The target is a histidine kinase from Sphingomonadales, possibly a single domain of it.

Target sequence: MIPSRPILVYEQDRSVLASLKFALTLEGYCVLDGTSAQADPRRAACLIIEQRYGSGDGLGHLKQLRASGCSAPAVLLATNPTRAIRDRADAAGITLVEKPLLTDDLTRALRSVVRQQEAA

Starting nanobody, numbered sequentially along the chain: QVKLQESGGGLVQPGGSLRLSCASSVPLDSNIIMGWYRQAPGKQRELVAGINGDRTTKYADSVKGRFTISRDDAKNTVFLQMNSLTTEDTAVYYCNAFELGPDYILQYWGQGTQVTVSS

Computed backbone of the complex, before any changes:
Amino acid sequence: MIPSRPILVYEQDRSVLASLKFALTLEGYCVLDGTSAQADPRRAACLIIEQRYGSGDGLGHLKQLRASGCSAPAVLLATNPTRAIRDRADAAGITLVEKPLLTDDLTRALRSVVRQQEAA
Amino acid sequence: QVKLQESGGGLVQPGGSLRLSCASSVPLDSNIIMGWYRQAPGKQRELVAGINGDRTTKYADSVKGRFTISRDDAKNTVFLQMNSLTTEDTAVYYCNAFELGPDYILQYWGQGTQVTVSS
Repeated sequence: MIPSRPILVYEQDRSVLASLKFALTLEGYCVLDGTSAQADPRRAACLIIEQRYGSGDGLGHLKQLRASGCSAPAVLLATNPTRAIRDRADAAGITLVEKPLLTDDLTRALRSVVRQQEAA
Repeated sequence: QVKLQESGGGLVQPGGSLRLSCASSVPLDSNIIMGWYRQAPGKQRELVAGINGDRTTKYADSVKGRFTISRDDAKNTVFLQMNSLTTEDTAVYYCNAFELGPDYILQYWGQGTQVTVSS
């Protein structure tokens, strides 16, 4: 049930990145830092992108990855998301998960997204 | 070959306690995540608890407040203290280790130890 392709995480806060890798690894996912030399977005099972990643626009980073040939499904992580961010995520058809991660919302989103890709 | 060996399982009455131990032949350092999983008859294996190299922990909701995971890296051992046991905790408990590299994850399983909670 666990995909052989990695989940790539785009998160600049190293403490949050470590917590994400820990939690997702325990659930059986292969998880890599998206900036790793071995991270290939074209081979990812899913992207997890923090809303302020890179120059402060995680959805903009996703757009750049799409332009370079990445078709993997994506999940946006956000703290106190604005209505504009919610509307952009909804319009893009990607799941938004709010931080702090006090529930298993991220795991549920990943199971849905990864299972749909395997069936396709 | 990496070996994980569990001990401490057995028969216990409801409300009782057990302490599971897992000895690792792999040195437990900062890139090793240790965990306990369980599988009851007819059910899928589920996470019970995990502990990172920095000692951050994660617990299944069903065991929070009752179970405590800990690790002693000098002894290459991880523990699960199980208090206030109920019959719902009856399962085979597996020790698990994840070795995290820059571009890989390796996973190791123990053989399991039976925990039976019965009056």

All structures here are modeled, and every effect on binding is predicted from them rather than measured.

## Trial 1: T57A

Binder T57, in CDR2, only grazes target F22. With T57A, binding is expected to be about the same, and the starting design remains the template. Alanine keeps the light touch on F22, although neighboring binder T56 loses its contact with that ring. The threonine side chain at 57 appears to contribute little.

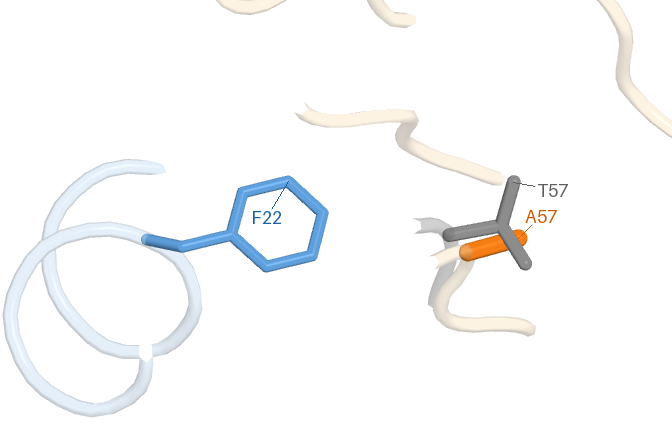
T57A beside target F22, with the old side chain in gray, the new one in orange and target residues in blue. Throughout, dashed lines are the polar contacts of just the one model drawn; a bond that most other predictions lack is treated as absent in the text.

## Trial 2: I33V/N52Y/F98R

Binder I33, in CDR1, lies against target F22, T25 and L26. Binder N52, in CDR2, meets F22, and F98, in CDR3, meets T25 and L26. The variant is expected to be a much weaker binder and is dropped. It has no reliable modeled placement on the target. Arginine brings charge to a largely nonpolar patch, valine shortens a central side chain and tyrosine adds bulk, so any of the swaps could be responsible.

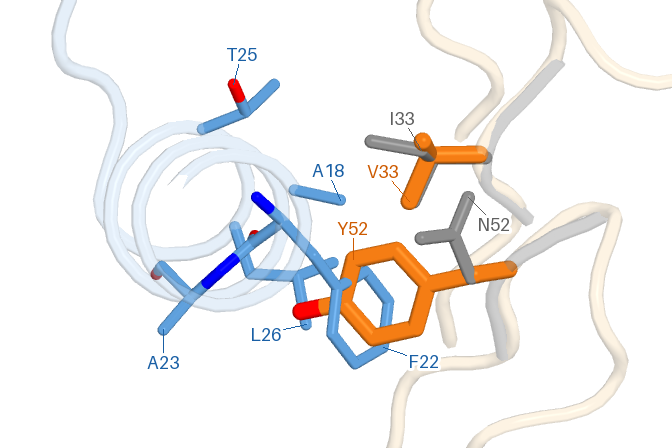
N52Y and I33V laid onto the template's pose, near target F22, T25 and L26.

## Trial 3: G50E/D103S

Binder G50, in CDR2, sits at the edge of contact with target F22 and L26, while binder D103, in CDR3, rests against target Q38. Much weaker binding is expected from this pair, so the template stands. The model finds no dependable pose. Glutamate may force bulk and charge into a tight, hydrophobic space, but its effect cannot be separated from that of D103S.

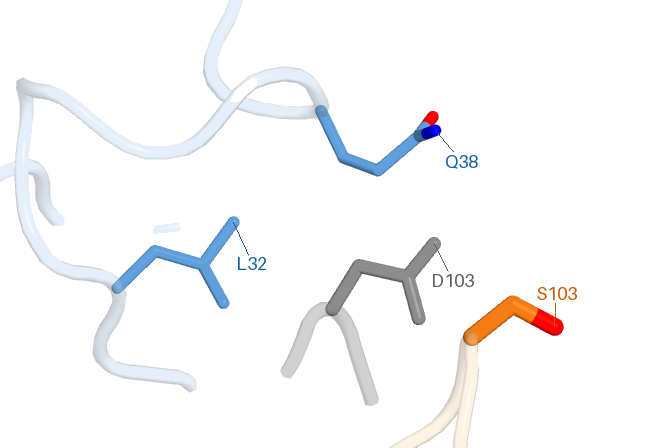
D103S laid onto the template's pose, with target L32 and Q38.

## Trial 4: N52W

This swap replaces the small amide that binder N52 holds against target F22 with an indole ring. The result is expected to be a far weaker binder and is not kept. Its position on the target becomes uncertain. Aromatic rings often pair well, but tryptophan is probably too large for this space, as the tyrosine in trial 2 may also be.

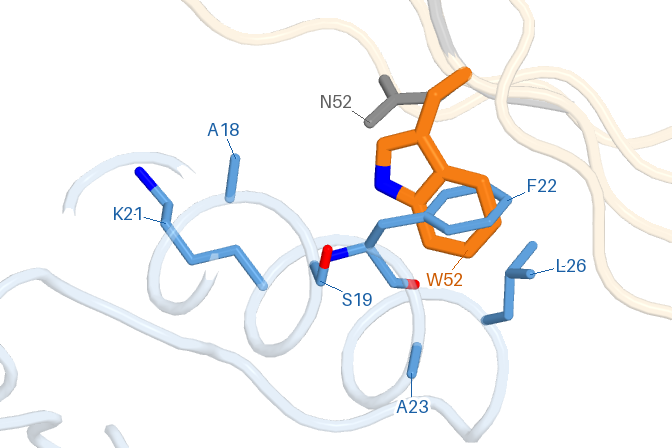
N52W laid onto the template's pose, with target A18, S19, F22 and nearby residues.

## Trial 5: I33D/I51V

Binder I33 spans target F22, T25 and L26, whereas binder I51, in CDR2, only brushes F22. Together the swaps are expected to make a much weaker binder, and neither is retained. No convincing complex emerges. Aspartate is the likelier cause, because burying a carboxylate against phenylalanine and leucine strips it of water without offering a partner charge. The more conservative I51V could also contribute.

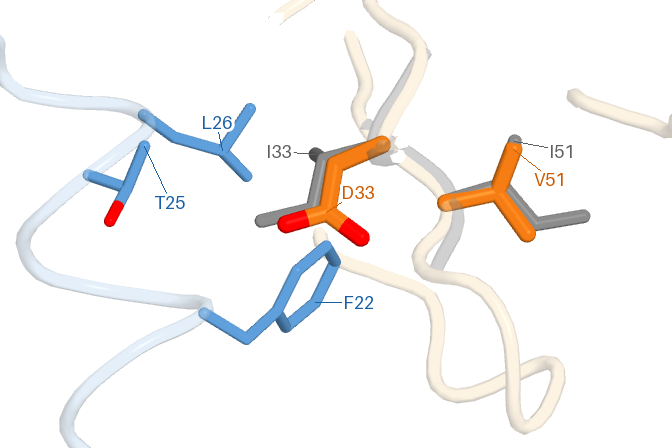
I33D and I51V laid onto the template's pose, facing target F22, T25 and L26.

## Trial 6: K58V/F98V

Binder K58, in CDR2, lies along target F22, A23 and L26, and binder F98 covers target T25 and L26. With valine at both positions, the design is expected to bind far more weakly, leaving the template unchanged. It cannot be placed with confidence. Valine is hydrophobic but short, and it may fail to reach the surface covered by the lysine chain, the phenyl ring or both.

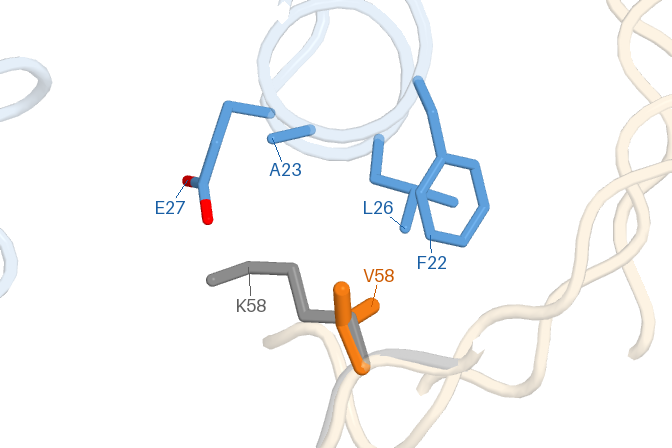
K58V laid onto the template's pose, with target F22, A23, L26 and E27.

## Trial 7: I32T/K58L

Binder I32, in CDR1, has no consistent contact with the target, while binder K58 touches target F22, A23 and L26. This variant is expected to be a stronger binder and becomes the template. T32 also stays clear of the target, and L58 meets the same residues as the lysine did. Leucine plausibly suits this nonpolar surface because it supplies hydrocarbon without a charge, although the gain belongs to the pair of swaps.

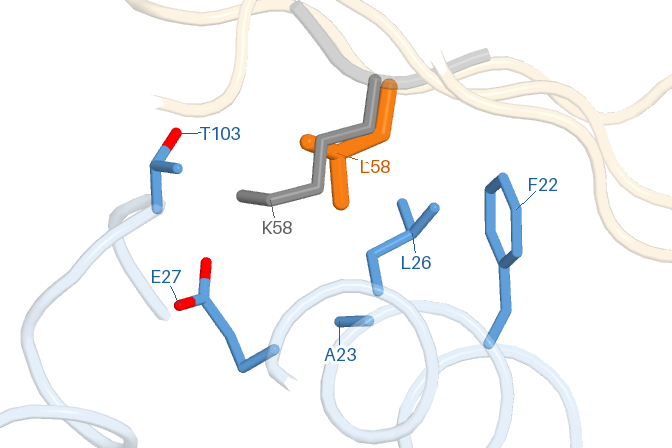
K58L with target F22, A23, L26, E27 and T103.

## Trial 8: L58Y

Tyrosine replaces binder L58, which sits against target F22, A23 and L26. A much weaker binder is expected, and the template keeps its leucine. The variant has no trustworthy pose, so there are no new contacts to explain the loss. The larger, rigid ring may fit poorly among the binder's current neighboring residues.

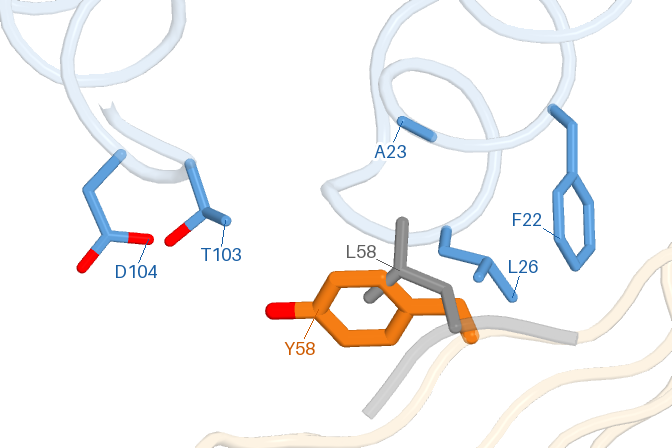
L58Y with target F22, A23, L26, T103 and D104.

## Trial 9: T57F/F98W/D103Y

Binder T57 skims target F22, F98 contacts target T25 and L26, and D103 contacts target Q38. Placing a larger, aromatic residue at each site is expected to give a far weaker binder, and all three swaps are discarded. The model does not settle on a binding position. Crowding is a reasonable guess, for example from tryptophan against the target helix, but no swap is tested alone.

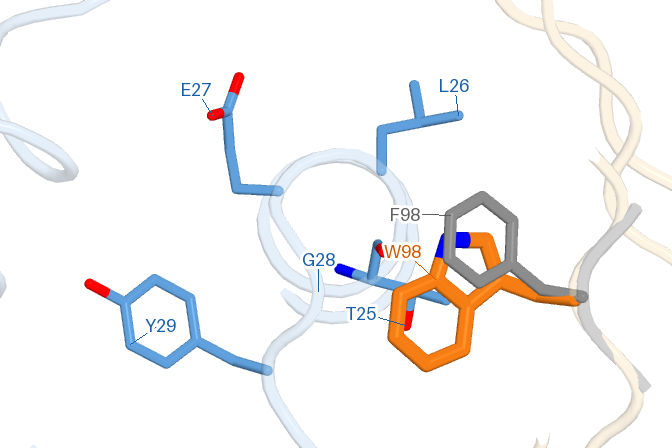
F98W laid onto the template's pose, with target T25 through Y29.

## Trial 10: N52Q/T56F/L58Y

All three swaps lie in CDR2, where binder N52 and T56 contact target F22, and binder L58 contacts F22, A23 and L26. The combination is expected to be a stronger binder and takes over as the template.

Q52 stays on F22, while F56 reaches beyond it to target A18 and S19. Y58 retains F22 and L26 but gives up A23. The phenyl ring at 56 probably helps by covering more of the helix. Since L58Y alone is strongly unfavorable in trial 8, N52Q, T56F or both appear to accommodate the tyrosine or outweigh its cost.

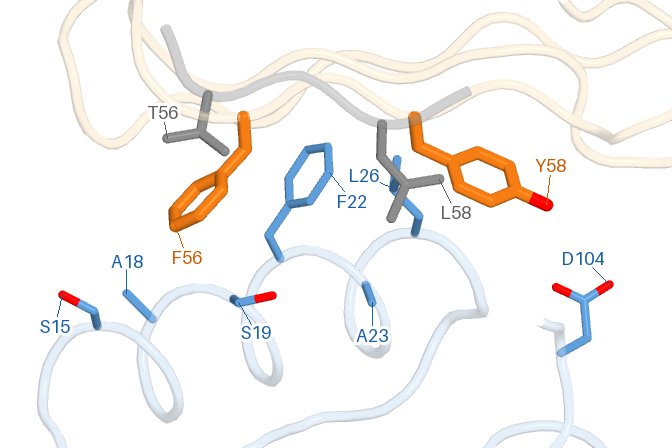
L58Y and T56F with target A18, S19, F22, L26 and nearby residues.

## Trial 11: P102L/I105A/L106I

In the template's CDR3, P102 rests on target Q38. Binder I105 lightly touches target M1, I2, S4, T25, G28 and Y29, and binder L106 brushes M1 and I2. The variant is expected to be neither a stronger nor a weaker binder, so the template stays. L102 maintains the Q38 contact, while A105 and I106 have no persistent partners. The lost contacts are probably too light to matter much in this template, though opposing effects could also cancel.

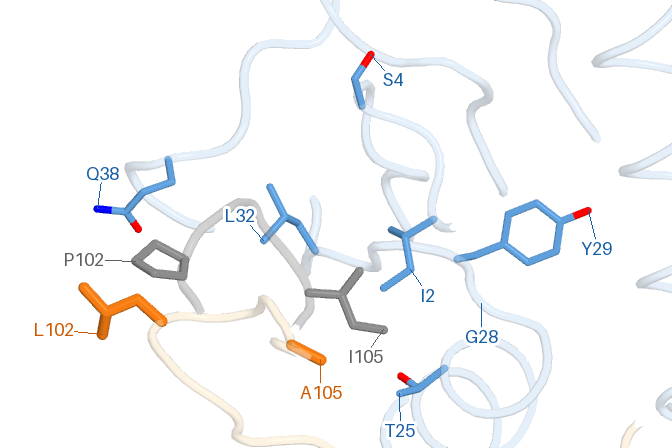
I105A and P102L with target S4, G28, Y29, Q38 and nearby residues.

## Trial 12: I51Y

Binder I51 makes only marginal contact with target F22. Tyrosine here is expected to produce a much weaker binder and is not adopted. Y51 grazes F22 just as isoleucine does, so the contacts do not explain the drop. This position usually points into the nanobody core, where a larger ring could disturb the support for CDR2.

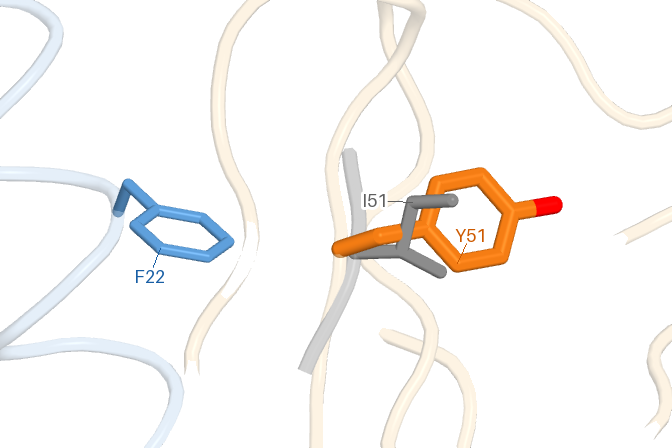
I51Y beside target F22.

## Trial 13: I33L

Leucine replaces its isomer at binder I33, which fits against target F22, T25 and L26. The expectation is a far weaker binder, and I33 is retained. The variant loses any well-defined pose. Because size and hydrophobicity hardly change, shape is the likely issue: isoleucine branches next to the backbone, whereas leucine branches one carbon farther out.

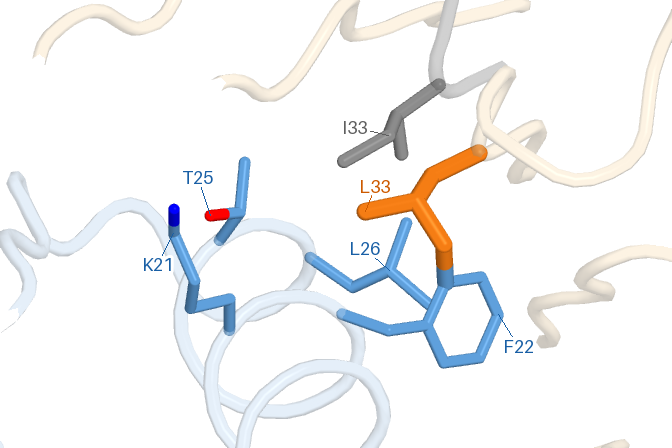
I33L with target K21, F22, T25 and L26.

## Trial 14: L100S

Binder L100, in CDR3, has only a glancing contact with target T25. With serine in its place, the design is expected to be a stronger binder, and it becomes the template. S100 makes no lasting target contact, so the gain does not come from a new interaction at this site. A small polar residue may suit an exposed position better or let the loop settle more favorably.

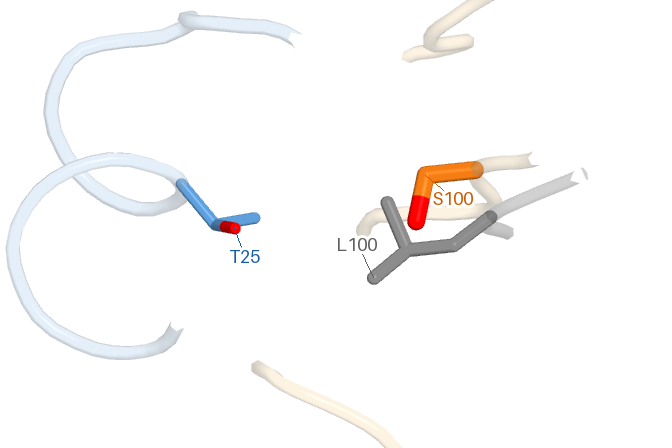
L100S near target T25.

## Trial 15: I33S/I105L

Binder I33 contacts target F22, T25 and L26, and binder I105 now lies against the target loop at G28, Y29 and C30. These swaps are expected to yield a much weaker binder and are not carried forward. S33 only skims F22 and T25 and no longer reaches L26. L105 keeps G28 and Y29 but loses C30. The small, polar serine probably leaves a gap at the center of the interface, although I105L may share the cost.

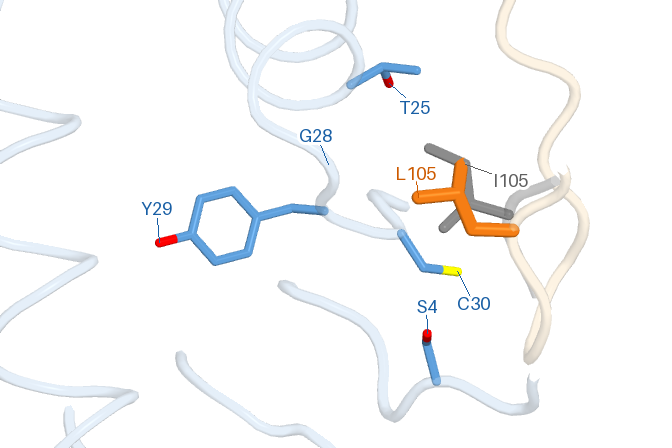
I105L with target S4, T25, G28, Y29 and C30.

## Trial 16: F56I/P102T

Binder F56 covers target A18, S19 and F22, while binder P102 contacts target L32 and Q38. The variant is expected to be a weaker binder, and the template holds. I56 retains only F22, and T102 only Q38. Both swaps shrink the contact surface, and threonine also removes proline's constraint on the loop, so either could account for the decline.

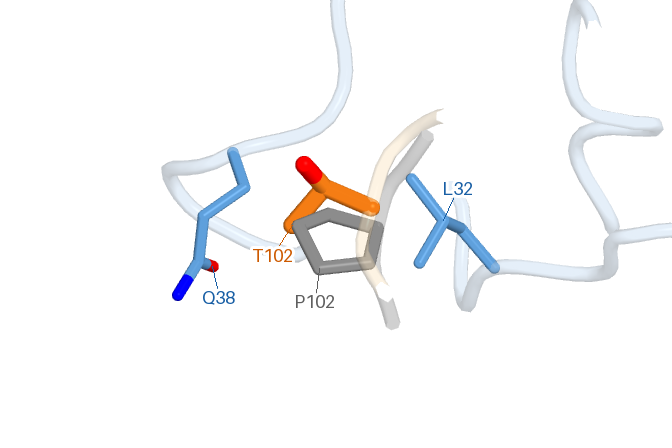
P102T with target L32 and Q38.

## Best design and what the target favors

The best design is the template from trial 14, which differs from the start by I32T/N52Q/T56F/K58Y/L100S. It is expected to be a much stronger binder than the starting nanobody, with moderate confidence in the modeled interface.

Final sequence: QVKLQESGGGLVQPGGSLRLSCASSVPLDSNTIMGWYRQAPGKQRELVAGIQGDRFTYYADSVKGRFTISRDDAKNTVFLQMNSLTTEDTAVYYCNAFESGPDYILQYWGQGTQVTVSS

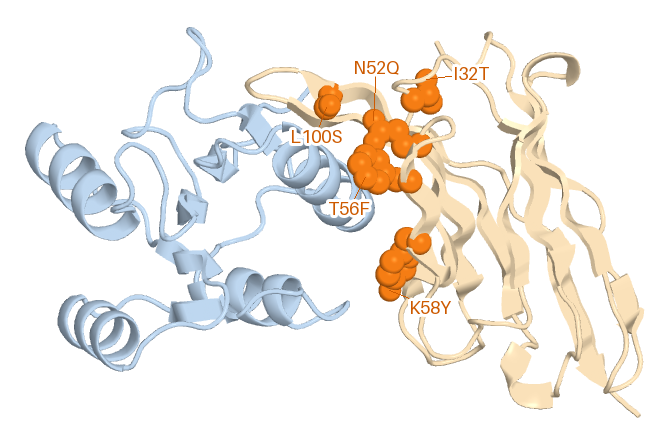
The whole final complex, with the target in pale blue, the binder in pale orange and side chains that differ from the start as orange spheres.

The predictions favor a closely fitted, mostly nonpolar surface around target F22, T25 and L26. Binder I33 is central, and even leucine substitutes poorly. Binder F98 covers T25 and L26, and every variant that replaces it fares badly, though always alongside other swaps. In the binder framework, L47 contacts target L26 and Y37 hydrogen-bonds to its backbone. Neither is varied.

In CDR2, the favored arrangement is a modest amide at 52, a phenyl ring at 56 that extends to target A18 and S19, and an uncharged side chain at 58 long enough to reach F22 and L26. Tyrosine at 58 is favored only together with Q52 and F56.

CDR3 supplies the outer contacts. Binder P102 meets target L32 and Q38, D103 forms a backbone-to-backbone hydrogen bond with target S4, I105 lies along target G28 to C30, and Y104 and L106 touch target M1. The evidence for particular side chains is thinner here, except that serine is preferred over leucine at 100.

The predictions argue against large aromatic residues at binder 51 and 52 and against reshaping I33. Less directly, they also argue against shortening the side chains that cover the target helix or introducing charge at binder 33, 50 or 98, beside its hydrophobic face.